# An antibody Fv against a glycoside hydrolase N-terminal domain

An aspartate just after a proline, in a loop of the target, was the most distinctive residue of this site: both chains of the starting antibody reached it. The target was a glycoside hydrolase family 13 N-terminal domain-containing protein from Actinomycetes, and the sequence used may be a single domain of it. All structures and binding outcomes described here came from calculation, and none from experiment.

Target sequence: MSDTRPGDPYLLGATWDGQGTNFAVYSSAGAYGGEVVLYLFDDNGRETRVPLAVDCDIWHARVPDVGPGQRYGFRASGPYD

Starting Fv: VH: QVQLQESGPGLVAPSQSLSITCTVSGFSETYHSVNWVRQPPGKGLEWLGMINYYGYTSYNSALKSRLSISKDNSKSQVFLKMNSLHTDDTARYYCARSKYYYLAYWGQGTTLTVSS VL: DIVLTQSPASLSASVGETVTITCRASGNVYYLFAWYQQKQGKSPQLLVYSVDNLADGVPSRFSGSGSGTQYSLKINSLQPEDFGSYYCQHFDDYSRTFGGGTKLEIK

Folding the sequences together gives this model.
């Protein structure tokens, strides 16, 4: 069971819709035991991790109340690093 | 620093309308929304609604027909309007600014009494 | 809409005790869950975000936990400044629902 709110895996990238942002990124990290994590950064550079769901190598989540101006990044990790 | 201050009429008669202003100051690079929350005397918190920087709004479904939230970016102000007031609308009214999805910055609140 | 049921509604405890406040959701809230503290006569303050992350300046004696529909706030070694009310909250696209609150009184 994922701890994240699943996004739309067909909306690749970061897609704002007025209420929140859909994040989806393609990565084969899961095939090798890895995972992809979304990071949000505040004004002080502190990070908050957002877990992603995965469907066919597309890692995705919907993040409510996050929109234009929000700094973010993706990081892949796993045992094959 | 983010700071919020509410101002309102204090006392209003039943069936009339409420207008409360939230003045928001401080710098943030992060997307945010301004939210309205009320608290009747001795009772819990009730979320009323929100408006984001781009003007998109949402409301507590139980109160939606009576609520309107708007803003004036040039004055850094957000407005709460509520129609058809009842005595049980008596409460302390807060505005709060989000960080991501949680309410990180709160004003001191302003008290509204609905009484004849 | 998701309903949050907090328990207990009120609680008395002595300084130094460990207390736990619970919040049950009527549906899955994922990580979109927070706790707020409101000291008497003051505005609410964010205490815990994303289930288990302490907000800035919050002492480590506070901890959040939970998943699915069951969530808890634990206060170890209760201090006099911890009395007040505690509220859980979930957040989604269209609403931000608070629990009914727990009033914590220190003896």
């Amino acid at each position: 069971m994922s701890d994240t709110r699943p996004g739309d895996p067909y909306l690749l990238g970061a897609t704002w819709d007025g209420q929140g942002t859909n994040f989806a990124v393609y990565s084969s990290a899961g095939a090798y035991g890895g995972e992809v994590v979304l990071y949000l950064f505040d004004d002080n550079g502190r990070e908050t991790r957002v877990p992603l769901a995965v469907d066919c190598d597309i890692w995705h989540a919907r993040v409510p109340d996050v929109g234009p101006g929000q700094r973010y990044g993706f990081r892949a990790s796993g045992p094959y690093d | 620093q983010v700071q919020l201050q509410e101002s309102g009429p204090g006392l209003v008669a039943p069936s009339q309308s409420l207008s409360i202003t939230c003045t928001v100051s401080g710098f943030s690079e992060t997307y945010h929304s301004v939210n309205w929350v009320r608290q009747p005397p001795g009772k819990g918190l009730e979320w009323l609604g929100m408006i984001n920087y781009y003007g998109y709004t949402s409301y507590n479904s139980a109160l939606k027909s009576r609520l309107s939230i708007s803003k004036d970016n040039s004055k850094s102000q957000v407005f709460l309007k509520m129609n058809s007031l009842h005595t049980d609308d008596t409460a302390r009214y807060y505005c709060a600014r989000s960080k991501y999805y949680y309410l990180a910055y709160w004003g001191q609140g302003t008290t509204l009494t609905v009484s004849s | 809409d998701i309903v949050l049921t907090q328990s207990p509604a009120s609680l008395s405890a002595s300084v130094g005790e460990t207390v736990t406040i619970t919040c049950r959701a009527s549906g899955n809230v994922y990580y979109l869950f927070a706790w707020y503290q409101q000291k008497q006569g003051k505005s609410p303050q964010l205490l815990v975000y994303s289930v288990d992350n302490l907000a800035d300046g919050v002492p480590s004696r506070f901890s959040g936990s939970g998943s699915g529909t069951q969530y808890s706030l634990k206060i170890n070694s209760l201090q006099p400044e911890d009395f007040g009310s505690y509220y859980c909250q979930h957040f989604d696209d269209y609403s931000r629902t608070f629990g009914g609150g727990t009033k914590l009184e220190i003896k």

HC and LC mark residues of the antibody's heavy and light chains, numbered sequentially along each chain. In the starting model, that aspartate, target D65, formed hydrogen bonds with HC S33 and HC S98 and a salt bridge with LC R96. CDR-H1 met target D43, CDR-H2 lay near target W16 and G18, and CDR-L1 covered the target's N-terminal segment. Each variant was built on the current lead, initially the starting Fv, and compared with it.

## CDR-H2 and the light chain beside target P64

With HC N52D and LC F91V together, computed binding went down. HC N52 had formed a hydrogen bond to the backbone of target G18, and LC F91 had rested against target P64 and D65. The variant could not be placed reliably, so its contacts were unknown. Aspartate lacks asparagine's hydrogen-bond donor, which may have mattered, but neither substitution was isolated.

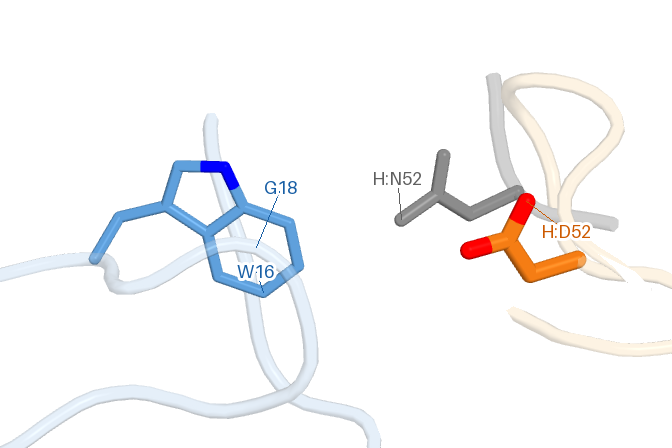
HC N52D beside target W16 and G18, with the old side chain in gray, the new one in orange and target residues in blue. The close-ups each come from a single predicted structure, whose polar contacts are dashed; the description keeps to bonds found in a majority of the models.

The combination of HC Y54D, HC Y102P and LC F91V left the score about level. HC Y54 had lain against target W16 and P68, whereas the aspartate only grazed W16 and G18. LC V91 lost the phenylalanine's contacts, and HC position 102 made no persistent contact before or after. Elsewhere, LC Y31 gained packing with target R5, LC Y49 with target T48, and LC G68 a backbone hydrogen bond to target D3. These gains may have offset the losses. The starting Fv remained the current lead.

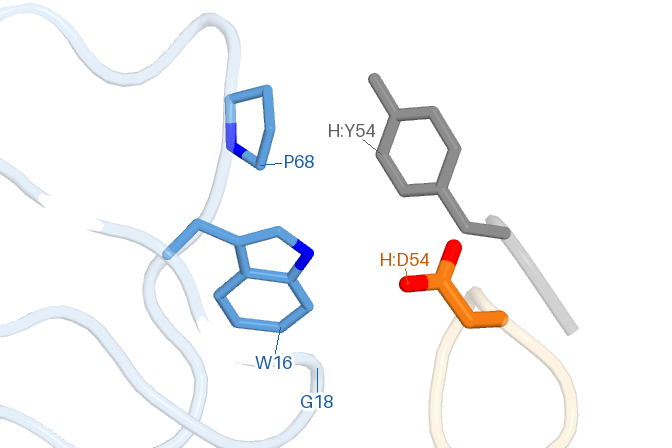
HC Y54D near target W16, G18 and P68.

HC Y56I, on its own, was disfavored by the calculation. The tyrosine had lain over target G18, and the isoleucine variant yielded no dependable model of the complex. Glycine exposes a flat patch of backbone that a ring can cover, so the starting Fv may have relied on that fit, although no new contacts were available to confirm it.

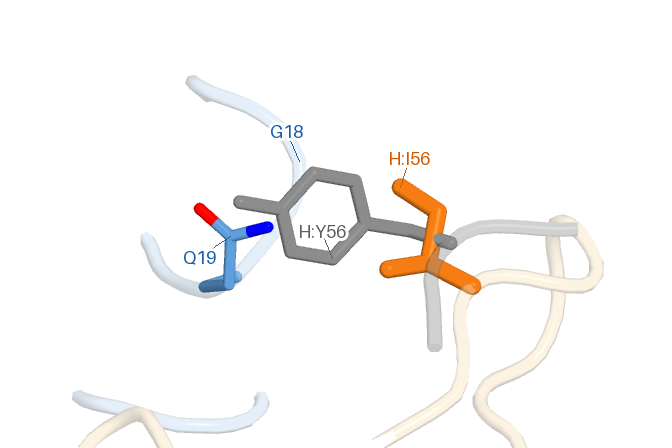
HC Y56I next to target G18 and Q19.

LC F91L was predicted to destabilize the complex. Leucine kept a hydrophobic side chain where the ring had met target P64 and D65, but the binding mode became uncertain. Simple loss of the ring was an incomplete explanation, since valine had been tolerated here alongside other substitutions.

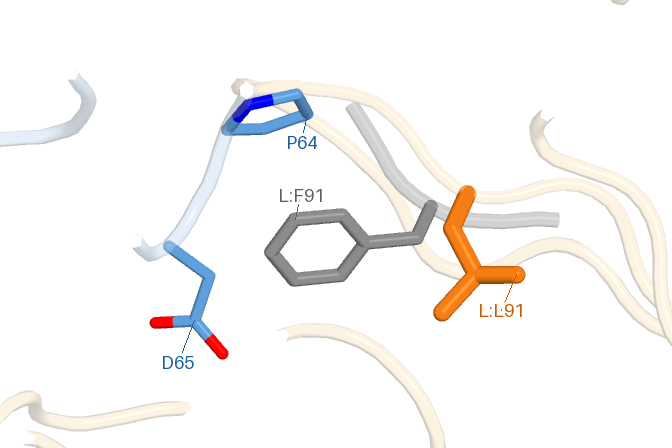
LC F91L beside target P64 and D65.

## The target's N-terminal segment and the polar contacts

Computed binding fell sharply with HC S98T, LC Y30M and LC D56I. HC S98 had been hydrogen-bonded to target D65, LC Y30 had spread across target D3, T4, R5 and P6, and LC D56 had formed a salt bridge with target R46. No reliable arrangement emerged for the variant. Threonine retained a hydroxyl, but methionine gave up a broad ring and isoleucine could not pair with arginine. The cost could not be divided among them.

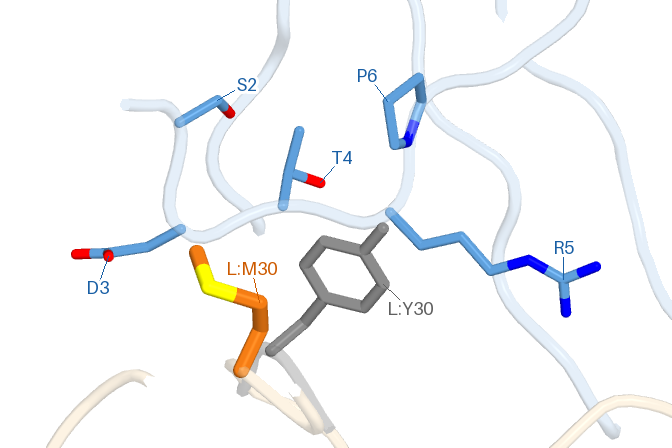
LC Y30M, laid onto the earlier design's pose, with target S2, D3, T4, R5 and P6.

HC L103F made no appreciable difference to computed binding and was not kept. Neither leucine nor phenylalanine stayed in contact with the target, which probably explained the indifference. A backbone hydrogen bond from LC G68 to target D3 appeared again, with no evident benefit.

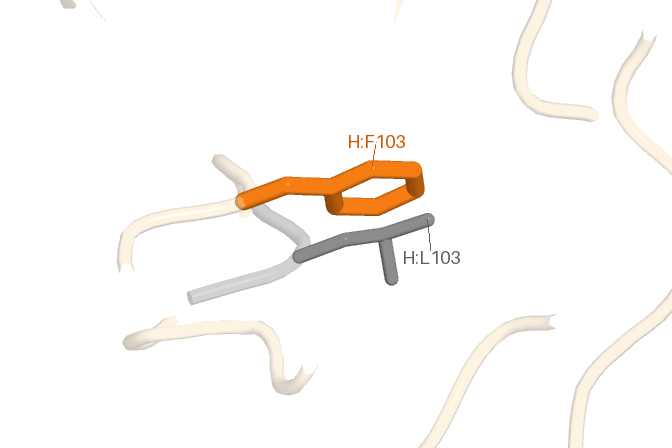
HC L103F, with no target residue close enough to be drawn.

A variant carrying HC S28E, HC Y56T and LC D92E was far inferior by the score. HC S28 had formed a hydrogen bond to target D43, HC Y56 had covered target G18, and LC D92 had only brushed target P64. The new complex was too uncertain to inspect. Placing glutamate near D43 plausibly introduced charge repulsion, though the other substitutions could also have contributed.

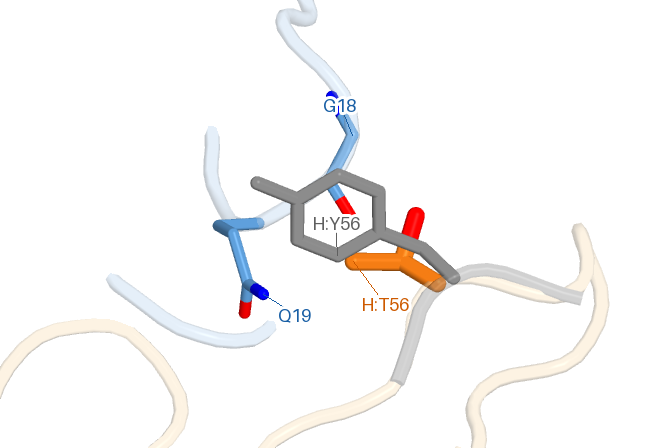
HC Y56T, laid onto the earlier design's pose, near target G18 and Q19.

LC D93E lowered computed binding. The aspartate had formed salt bridges with target R5 and R62 and had also packed against R62. Glutamate preserved the charge, yet the variant found no well-defined position on the target. Its extra methylene may have carried the carboxylate beyond the spot where both arginines could reach it.

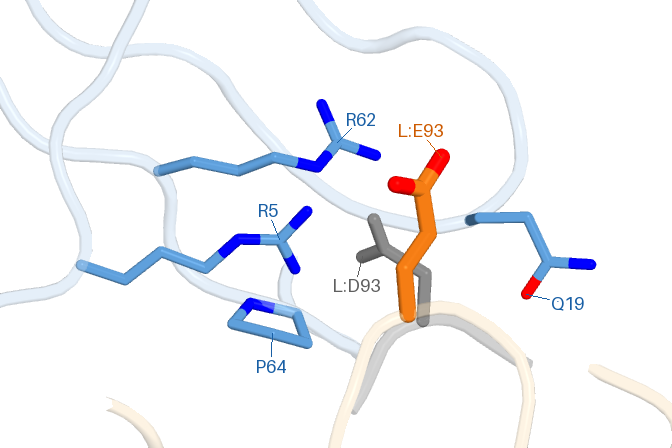
LC D93E, laid onto the earlier design's pose, among target R5, Q19, R62 and P64.

HC T30N, LC Y30G and LC F91V were together predicted to destabilize the complex severely. HC T30 had held target D43 through backbone and side-chain hydrogen bonds, while the LC rings had covered target D3 through P6 and target P64 and D65. No trustworthy model showed what survived. Glycine removed the LC Y30 side chain entirely, making it a reasonable suspect, but not an isolated cause.

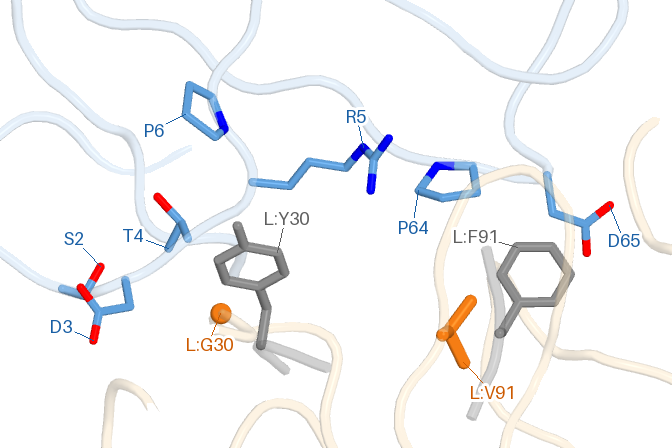
LC Y30G and LC F91V with target S2, D3, T4, R5, P6, P64 and D65.

The calculation disfavored the pairing of HC Y56S with LC Y30R. Both replaced tyrosines, one over target G18 and the other along the N-terminal segment, and the resulting complex was poorly defined. Serine offered little surface, and arginine brought a positive charge close to target R5. Either could have hurt, and the starting Fv was still the current lead.

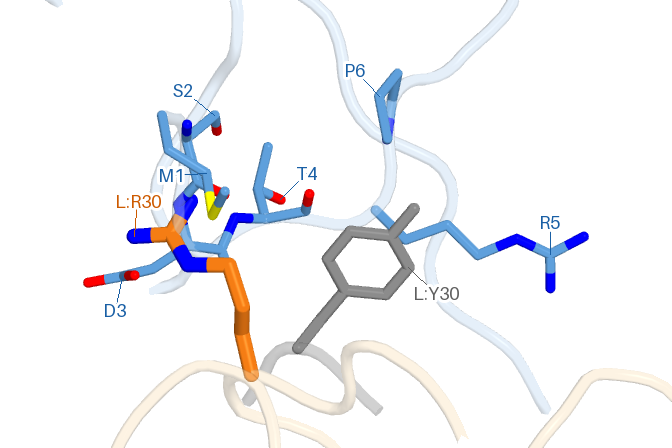
LC Y30R, laid onto the earlier design's pose, along target M1, S2, D3, T4, R5 and P6.

## Around target D42, R62 and G18

With HC K99N, computed binding went up by a large margin, and this variant became the current lead. The lysine had packed against target D42 and formed a salt bridge with it, whereas the asparagine made only glancing contact. LC D93 also lost its packing against target R62, though it kept its salt bridges. These contacts did not explain the gain. A shorter, neutral side chain may have let CDR-H3 settle more easily, and a modelled salt bridge was evidently no guarantee that a residue was the best choice.

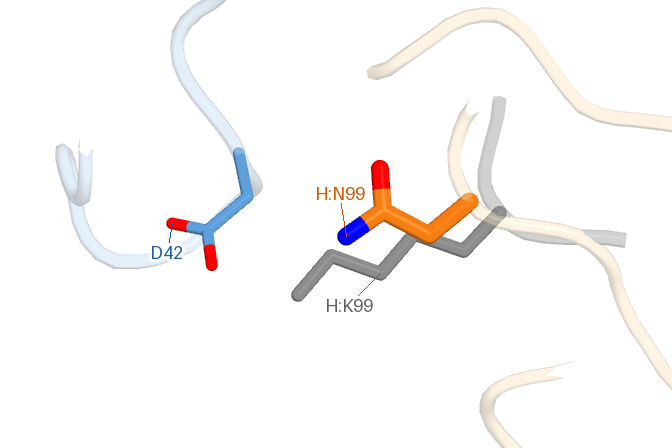
HC K99N beside target D42.

HC S28G combined with LC D93Q drove computed binding far down. Glycine removed the hydroxyl that had bonded to target D43, and glutamine removed the charge that had paired with target R5 and R62. The variant could not be positioned with confidence. Although the substitutions were not separated, the result agreed with LC D93E in suggesting that this site suited a short acidic side chain.

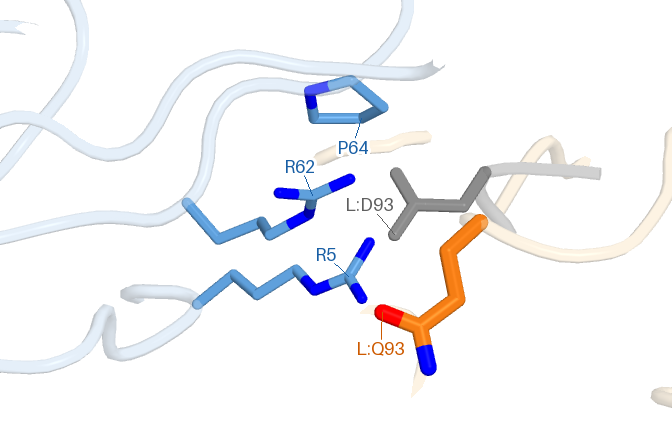
LC D93Q, laid onto the earlier design's pose, near target R5, R62 and P64.

HC Y56I together with LC Y49L was superior by the score, and both were carried forward. HC Y56 had by then been resting against target W16 and G18, and isoleucine kept those contacts. LC Y49, a framework residue, had packed against target T48, which the leucine scarcely reached. HC Y31 gained packing with target G69. Because HC Y56I alone had been disfavored in the starting Fv, its effect may have depended on HC N99 or LC L49, or the leucine may have supplied the gain.

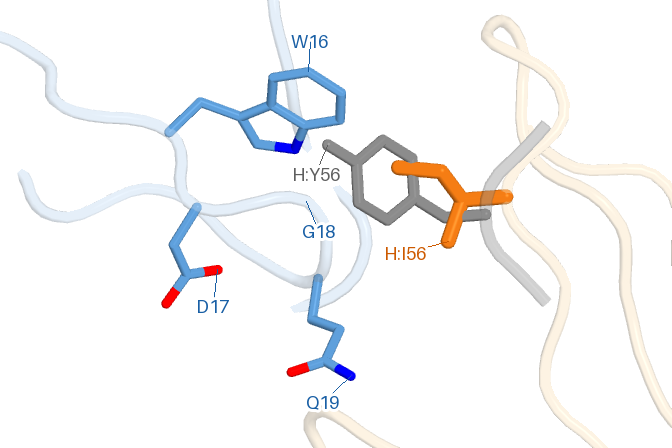
HC Y56I against target W16, D17, G18 and Q19.

## The target's D65 loop and the neighboring strands

HC S98H was strongly disfavored by the calculation. In the current lead the serine made only slight contact with target D65, yet histidine left the complex without a convincing arrangement. The loss therefore seemed more a matter of space than of a missing bond. Threonine, also bulkier than serine, had likewise appeared in a much lower-ranked variant.

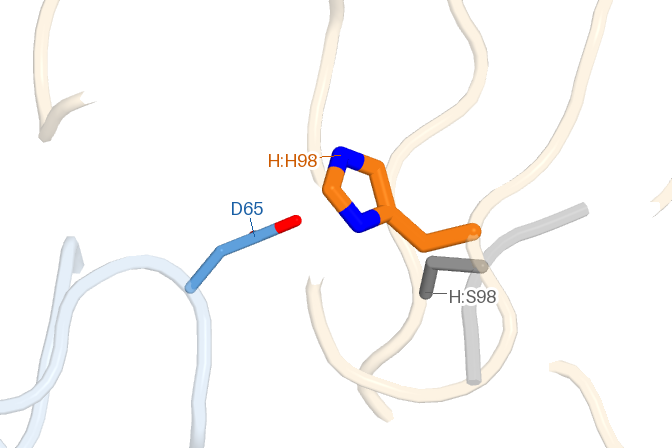
HC S98H near target D65.

HC Y31V was predicted to destabilize the complex greatly. The tyrosine, which had begun against target G67 and P68, by now formed a hydrogen bond to target D65, lay along D65, V66, G67, G69 and Q70, and made a backbone-to-backbone hydrogen bond with G69. Valine instead touched target W16, G67 and P68, and its backbone bonded to P68. HC S98 regained its bond to D65, but packing was lost between HC M50 and target D65, HC I56 and target W16, and HC Y101 and target L40. A short aliphatic side chain apparently could not replace a ring that both spanned the loop and delivered a hydroxyl to its aspartate.

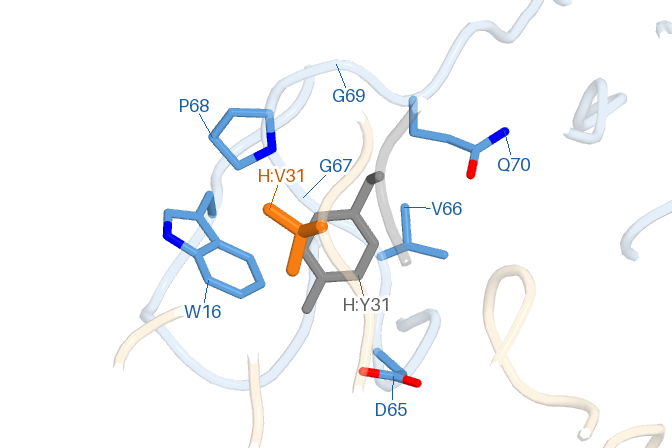
HC Y31V with target W16, D65, V66, G67, P68, G69 and Q70.

Computed binding rose with HC F27P, HC Y100H and LC F91A, giving a new current lead. HC F27 had made no lasting contact, but the proline packed against target D43. The backbones of HC S28, E29 and T30 gained hydrogen bonds to D43, replacing the side-chain bond from S28.

In the same variant, HC position 100 changed partners. The tyrosine had touched target L40, F41, D42 and T48 and bonded to the backbone of R46. Histidine kept L40, packed against V63, P64 and V66, and bonded to the backbone of P64. LC A91 gave up the ring's contact with P64, while HC M50 and HC Y101 lost their packing with target D65 and L40, respectively. Proline may have shaped CDR-H1 and alanine may have made room for histidine, but no substitution could be credited individually.

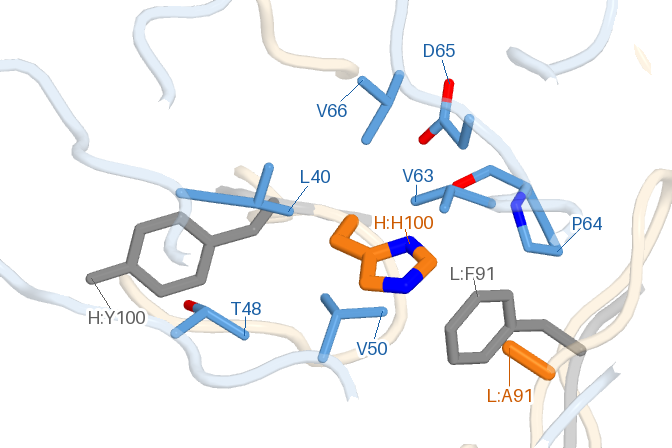
HC Y100H and LC F91A with target L40, T48, V50, V63, P64, D65 and V66.

HC Y102M with LC Y31P was markedly inferior by the score. HC Y102, initially out of contact, had come to pack against target R46 and T48 and form a hydrogen bond to T48. Methionine kept only the T48 packing. LC Y31 had covered target V50 and P51 and made a backbone hydrogen bond with D3, whereas proline, which lacks a backbone NH, kept only P51. LC L49 gained packing with T48, but HC T30 lost its bond to the target D43 backbone, HC I56 its contact with target G18, and HC N99 a hydrogen bond it had acquired to target D42. The losses suggested a broad loosening, to which either substitution could have contributed.

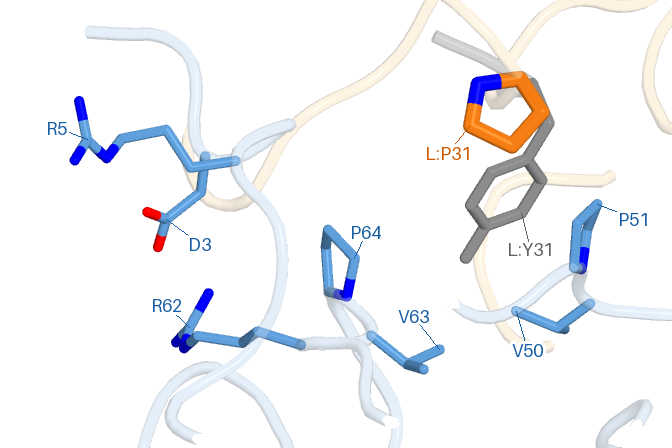
LC Y31P with target D3, R5, V50, P51, R62, V63 and P64.

## The resulting interface

The best design overall carried HC F27P, Y56I, K99N and Y100H with LC Y49L and F91A. It was far superior to the starting Fv by the score, and its interface was modelled with confidence.

Final Fv: VH: QVQLQESGPGLVAPSQSLSITCTVSGPSETYHSVNWVRQPPGKGLEWLGMINYYGITSYNSALKSRLSISKDNSKSQVFLKMNSLHTDDTARYYCARSNHYYLAYWGQGTTLTVSS VL: DIVLTQSPASLSASVGETVTITCRASGNVYYLFAWYQQKQGKSPQLLVLSVDNLADGVPSRFSGSGSGTQYSLKINSLQPEDFGSYYCQHADDYSRTFGGGTKLEIK

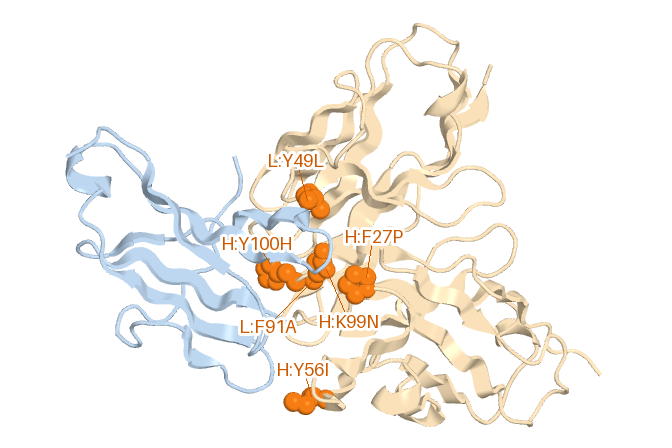
The whole final complex, with the target in pale blue, the Fv in pale orange and side chains that differ from the start as orange spheres.

## What the predictions favored at this site

Around target D65, the predictions favored a tyrosine at HC 31 lying along the loop, supported by a hydrogen bond from HC S33 and a salt bridge from LC R96, with a small serine at HC 98. Target R5 and R62 were best served by aspartate at LC 93. Opposite target D42, neutral asparagine at HC 99 was much preferred to lysine. Target D43 was held by the CDR-H1 backbone, the hydroxyl of HC T30 and a salt bridge from HC R97.

Support for the other positions came from combined substitutions. It favored tyrosines at LC 30 and LC 31 along the target's N-terminal segment, tyrosine at HC 102 over target R46 and T48, and asparagine at HC 52 with isoleucine at HC 56 beside target G18. Histidine at HC 100, against target L40, V63, P64 and V66, was favored in the company of HC P27 and LC A91.

The clearest substitutions to avoid were valine at HC 31, histidine at HC 98 and even the conservative glutamate at LC 93. Added acid near target D43 and proline at LC 31 were also suspect. Predicted preferences at HC 56 and LC 91 appeared to depend on the rest of the Fv, so substitutions there called for fresh evaluation in each new background.